An exposed strand edge offers backbone hydrogen bonds, but a binder that takes them must also accommodate the side chains next door. On this YCII-related domain-containing protein from Pectobacterium, that meant a mixture of hydrophobic and charged groups spread over strands and a helix.

The target sequence: MHEHKTAEFQVTLCLAAESARRTPCRSGYRPNHKDPVSGAYFMGQFHFDGEIAAGETTSATVTVIASAEQVDTLSRVGTWTLWEGPHYIGYVTLNQ

The starting nanobody: QVQLVESGGGLVQAGGSLRLSCAASGITVSDYQMAWYRQDPGKQRALVARIYRRGVLLYDDSVKGRFTISRDNAKNTVHLQMNSLKPEDTAVYYCNALSEDGNGEYWGQGTQVTVSS

The two are predicted to dock like this:
Amino acid sequence: MHEHKTAEFQVTLCLAAESARRTPCRSGYRPNHKDPVSGAYFMGQFHFDGEIAAGETTSATVTVIASAEQVDTLSRVGTWTLWEGPHYIGYVTLNQ
Amino acid sequence: QVQLVESGGGLVQAGGSLRLSCAASGITVSDYQMAWYRQDPGKQRALVARIYRRGVLLYDDSVKGRFTISRDNAKNTVHLQMNSLKPEDTAVYYCNALSEDGNGEYWGQGTQVTVSS
């Protein structure tokens, strides 16, 4: 049994209006995700139709490679922030 | 009284497909973390796939892309669609329900999946 698992979350992706991003995001976007409890960064890739720019939201699927414990935390908390280096980009929220 | 009843196991040739079903009574599947585990002879049960209350899906790396867990709330059932089956997928598969607080856990009696080469 592998230590890491693949998880799929159905989310609303929000790029903050104050986001440092200068160009629209397309499907395949892989920012740094920040664990809302540990503060550790993890990788997740978004899949959605079209493009999304600062200040916009879209429905998306995010695929995450993480431990089962991390997935439990993300599922329970239901929201976390997105970063590119030190720059805040926005956040995600699990769909109900 | 909580009861989980698995069905859909059987013998299938490599490359084939099976669809496992878990019918639940005494709980509402949408209120629980539902999962499929497998057990090989002499080994502990291993997580294959999980569906969380909020719809998060979790897969063991060995089955990602081949297996799909899903939930039918109207029928109070959970399914495991198993595609592109390999002989190494041969095992007894168990349905599992875990309450949100982690204290209530229920298991089915298992269904045998056998994949011949």

All structures and effects were obtained by computation, and none by experiment. Numbering is sequential along each chain.

At the outset, the binder's L57 and Y59, in CDR2, paired with the backbone of target E8 and T6, while its Y52, V56 and L58 covered the adjoining surface. Binder R50 and D60 formed salt bridges with target D72 and K5, respectively.

The mutant with Y to E at position 59 showed a predicted loss in affinity. Its backbone hydrogen bond to target T6 survived, so the contacts did not explain the loss, although glutamate generally suits a strand less well than tyrosine does.

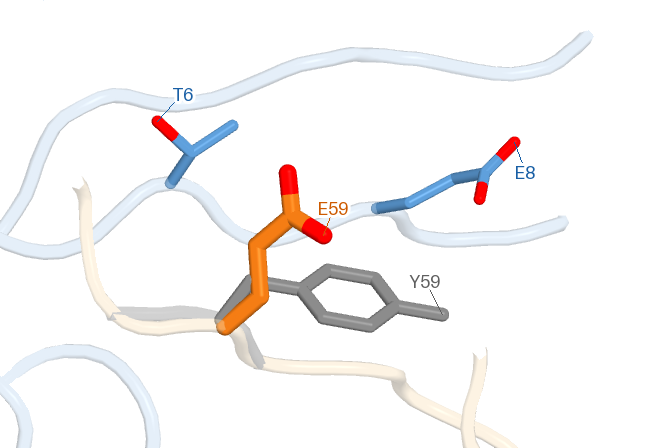
Y to E at position 59 with target T6 and E8, the old side chain in gray, the new in orange and the target residues in blue. Each close-up shows one of several predicted models, with close polar atoms joined by dashes; the text follows the consensus of the predictions, so the two can differ.

Changing Y to F at position 59 and N to S at 103 brought a computed gain in binding, and both entered the parent sequence. F59 kept the bond to target T6, and binder D61 gained a backbone bond to target H4. S103, like the asparagine, made no lasting contact, but the two contributions could not be separated.

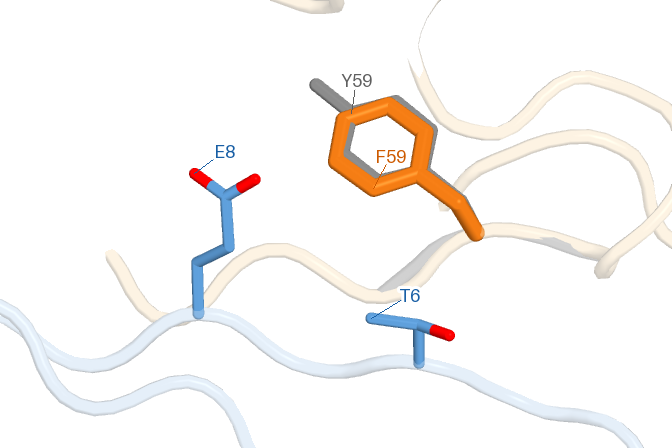
Y to F at position 59, with target T6 and E8.

The mutant combining R to K at position 54, F to S at 59 and S to T at 99 lost predicted affinity. R54 had bonded to the backbone of target S75 and R76, whereas lysine bonded only to S75. Binder L58 also let go of target A7, and binder D61 of target H4, so the cost may have been spread out.

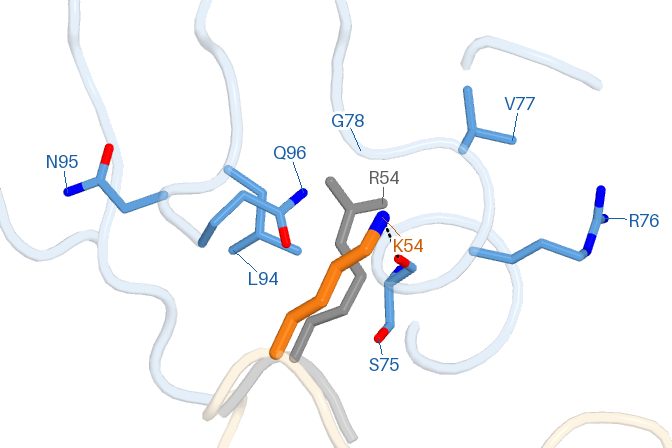
R to K at position 54, with target S75, R76 and L94.

With Q to Y at position 33, V to I at 56 and F to D at 59, modelled binding dropped sharply. No reliable complex emerged. V56 had nestled against target F9, S75 and L94, where isoleucine might be crowded, but any of the changes could have been responsible.

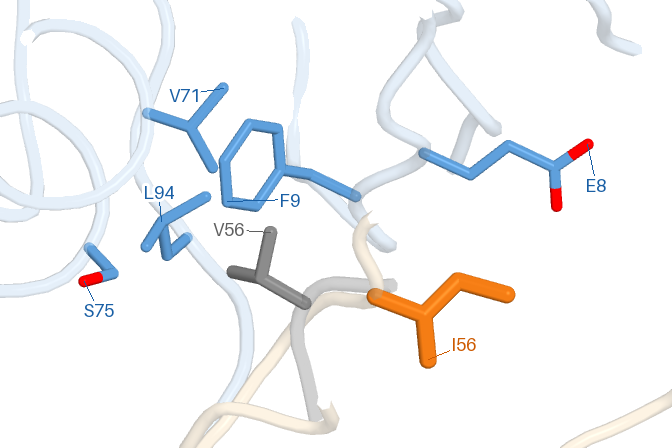
V to I at position 56, with target F9, S75 and L94.

Y to W at position 52 gave a large loss in predicted affinity. Tryptophan retained the packing against target V71, D72 and S75, and even a hydrogen bond to D72. Despite new bonds elsewhere, binder R54 lost target R76 and binder V56 lost target S75, suggesting that the larger ring displaced its neighbours.

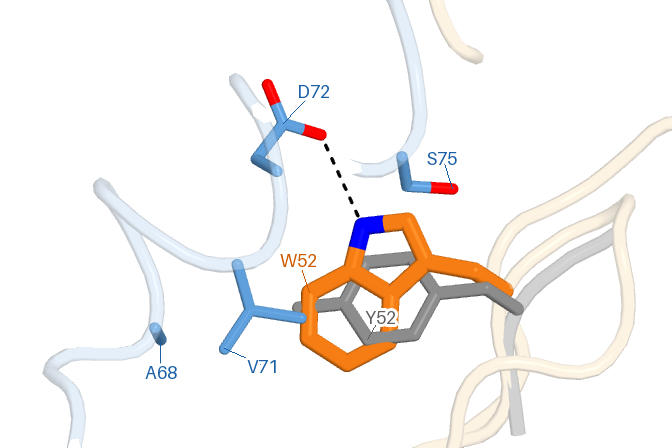
Y to W at position 52, with target V71, D72 and S75.

For Y to K at position 52 with V to A at 56, the computed consequence was much weaker binding, and the nanobody could not be placed with confidence. Removing the ring while trimming the valine presumably stripped away much of the hydrophobic contact.

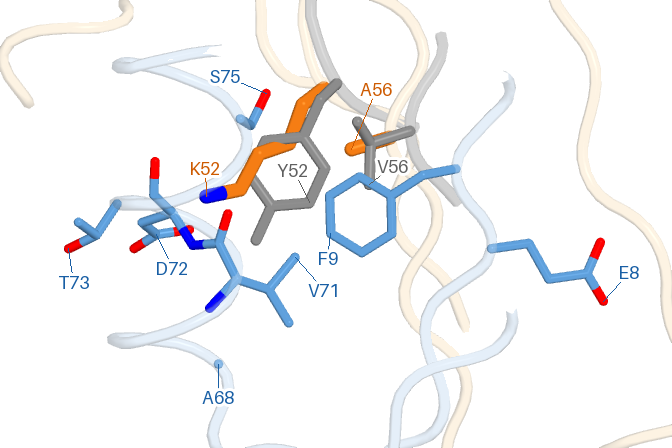
Y to K at position 52 and V to A at 56, overlaid on the parent's pose, with target F9, V71, D72 and S75.

The mutant carrying R to K at position 54, F to S at 59 and L to K at 98 roughly kept its predicted affinity, and the parent sequence stood. K54 still touched target L94 but made no bonds to the target backbone, and K98 found no regular partner. Why those lost bonds cost so little was unclear.

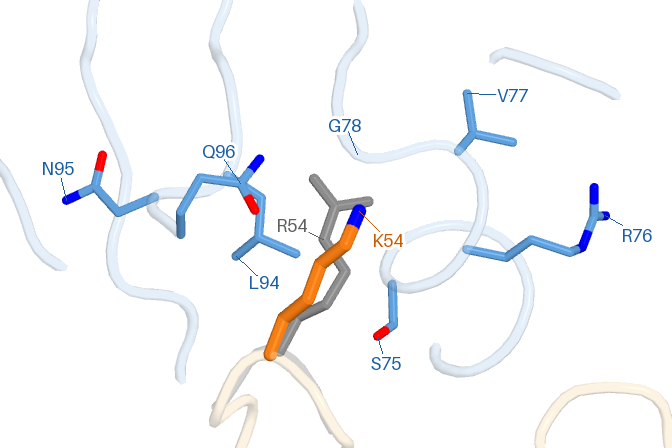
R to K at position 54, with target S75, R76 and L94.

With Q to N at position 33, modelled binding rose, and the change was carried forward. The glutamine had only grazed target D72, and the shorter asparagine made no persistent contact. Binder D61 traded its backbone bond with target H4 for a hydrogen bond to target T6, so the benefit was probably indirect.

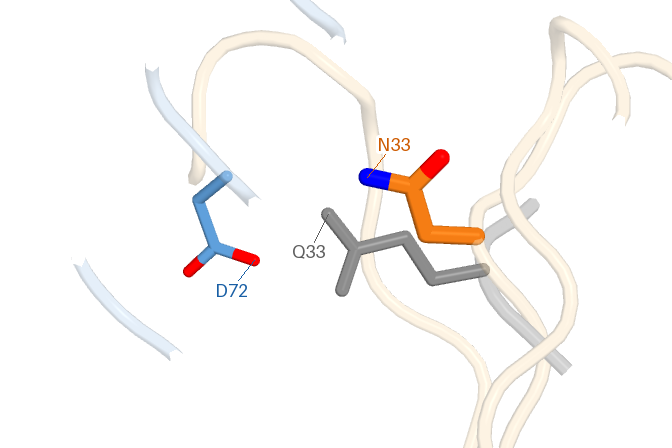
Q to N at position 33, with target D72.

R to K at position 54, L to K at 98 and S to T at 99 together gave a predicted gain in affinity and joined the parent sequence. Here K54 preserved the arginine's bonds to the backbone of target S75 and R76. Neither K98 nor T99 engaged the target steadily, but their neighbour E100 now rested against target R76, perhaps because CDR3 had shifted.

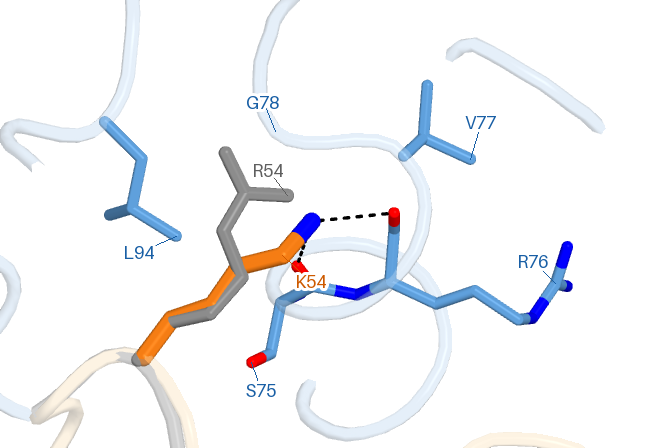
R to K at position 54, with target S75, R76 and L94.

Changing V to F at position 56, L to Y at 57 and L to I at 58 caused a large computed loss in binding. F56 still met target F9 and L94 but no longer S75, and the backbone bonds to target E8 and T6 disappeared. The reshaped side chains seemed to have prised the paired strands apart, and new hydrogen bonds from binder E100 did not compensate.

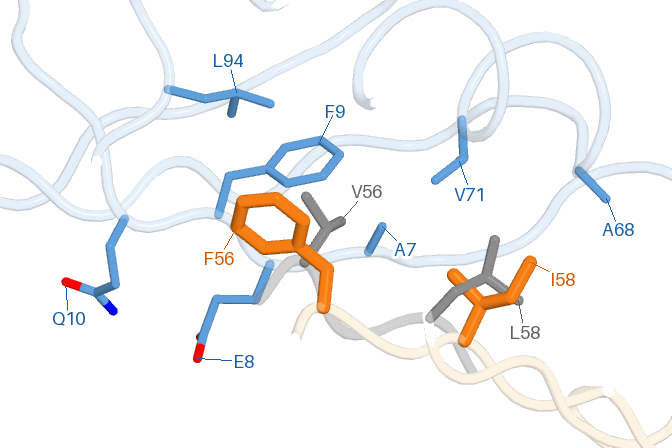
V to F at position 56 and L to I at 58, with target A7, F9, V71 and L94.

The mutant with Y to V at position 52 lost much of its predicted affinity and had no dependable binding mode. Valine was probably too short to replace the ring across the target helix, and it had no group to bond with target D72.

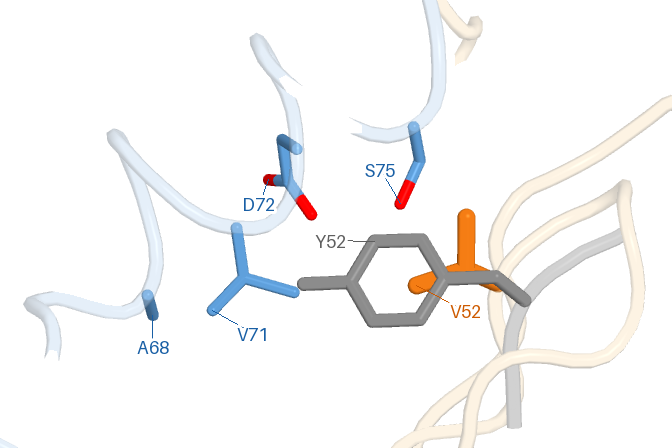
Y to V at position 52, with target V71, D72 and S75.

With Y to F at position 52, modelled binding fell steeply. The ring still lay against target V71, D72 and S75, but its hydrogen bond to D72 was gone, as was the salt bridge from binder R50. The hydroxyl apparently both bound the carboxylate and held it in position for the arginine.

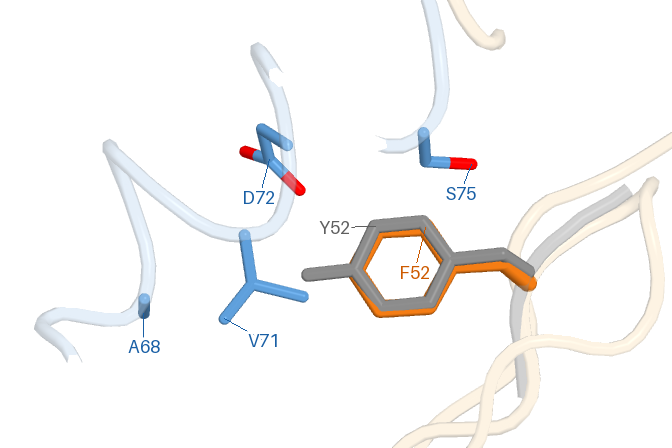
Y to F at position 52, with target V71, D72 and S75.

R to A at position 50 with E to L at 100 produced a large predicted loss in affinity. Alanine gave up the salt bridge to target D72, and leucine the contact with target R76. Each change removed a charge complementary to the helix, so either could have mattered.

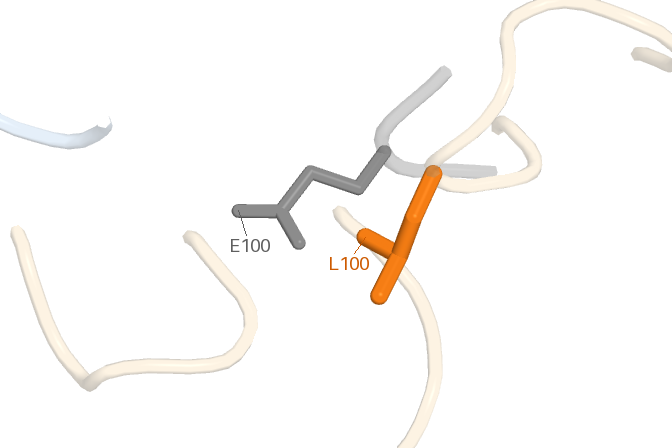
E to L at position 100, with the parent binder overlaid on the mutant's pose and no target residue near enough to draw.

For L to I at position 57 with L to W at 58, the expected consequence was far weaker binding, with no trustworthy complex to inspect. L57 had bonded to target E8 through its backbone, while L58 had fitted against target K5, A68 and V71. Tryptophan may have been too big for that space, though it was not tested alone.

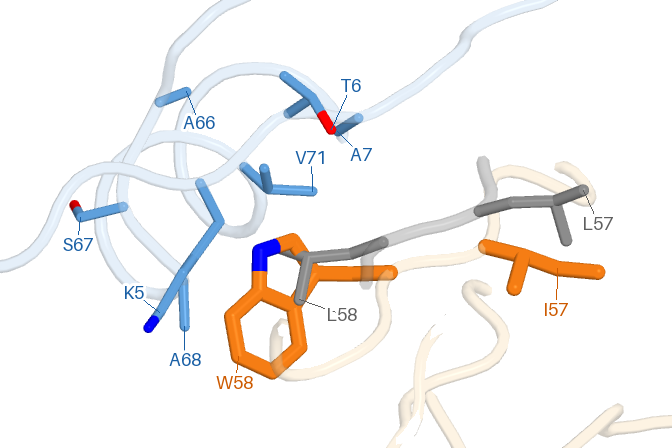
L to I at position 57 and L to W at 58, with target K5, A68 and V71.

The mutant with R to N at position 50, Y to D at 52 and L to T at 58 lost predicted affinity heavily, and its placement was uncertain. These changes removed the partners of target D72, shortened a hydrophobic side chain and introduced an acid likely to repel that same aspartate.

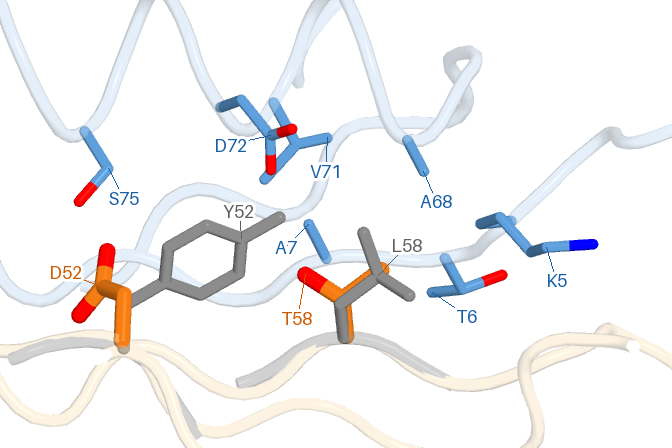
Y to D at position 52 and L to T at 58, overlaid on the parent's pose, with target A68, V71 and D72.

With K to E at position 54, V to I at 56 and L to I at 58, modelled binding dropped greatly and no convincing arrangement was found. Glutamate could not donate the hydrogen bonds that lysine had made to the backbone of target S75 and R76. The isoleucines may also have disturbed the packing.

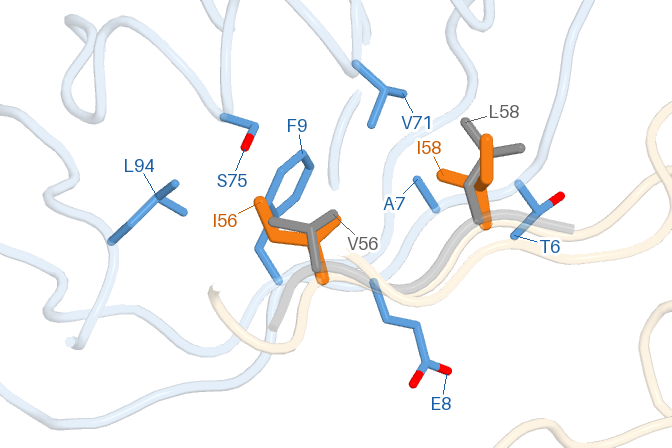
V to I at position 56 and L to I at 58, with target F9, V71 and L94.

K to R at position 54, F to Y at 59 and E to R at 100 gave a large computed loss in affinity. Positions 54 and 59 returned to their starting residues with contacts intact, whereas R100 no longer touched target R76. Repulsion between the arginines was a plausible cause, though not an isolated one.

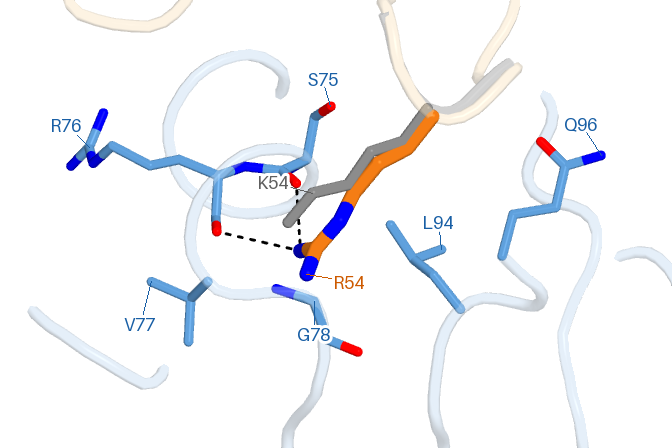
K to R at position 54, with target S75, R76 and L94.

Changing Y to T at position 52 and F to S at 59 left predicted binding much weaker. S59 maintained the backbone bond to target T6. T52 touched and hydrogen-bonded to target S75 but reached neither V71 nor D72, which probably accounted for much of the loss.

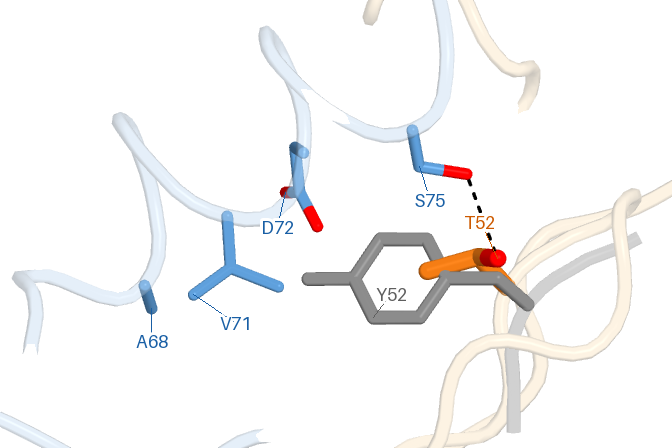
Y to T at position 52, with target V71, D72 and S75.

The best design overall carried Q to N at position 33, R to K at 54, Y to F at 59, L to K at 98, S to T at 99 and N to S at 103. It was predicted to bind far better than the starting nanobody, through a confidently modelled interface.

Its sequence: QVQLVESGGGLVQAGGSLRLSCAASGITVSDYNMAWYRQDPGKQRALVARIYRKGVLLFDDSVKGRFTISRDNAKNTVHLQMNSLKPEDTAVYYCNAKTEDGSGEYWGQGTQVTVSS

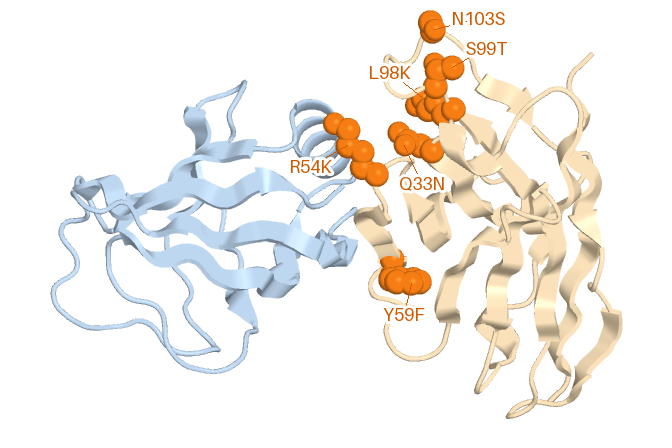
The whole final complex, with the target pale blue, the binder pale orange and the side chains that differ from the start as orange spheres.

The predictions favored a binder that paired its backbone at positions 57 and 59 with target E8 and T6, and met target D72 with both R50 and Y52. Tyrosine at 52 was the clearest requirement, apparently for its size as well as its hydroxyl. Modest aliphatic side chains, V56 and L58, suited the hydrophobic surface around target F9, A68, V71 and L94. At the rim, the models favored lysine or arginine at 54 for the backbone of target S75 and R76, and glutamate at 100 beside R76, while binder D60 remained paired with target K5. Asparagine was preferred to glutamine at 33.

They disfavored every replacement tried at 52, glutamate at 59, and combinations that enlarged 56 or 58 or removed or reversed the charges at 50, 54 or 100. The predicted gains came from changes around the central CDR2 contacts that left those contacts in place.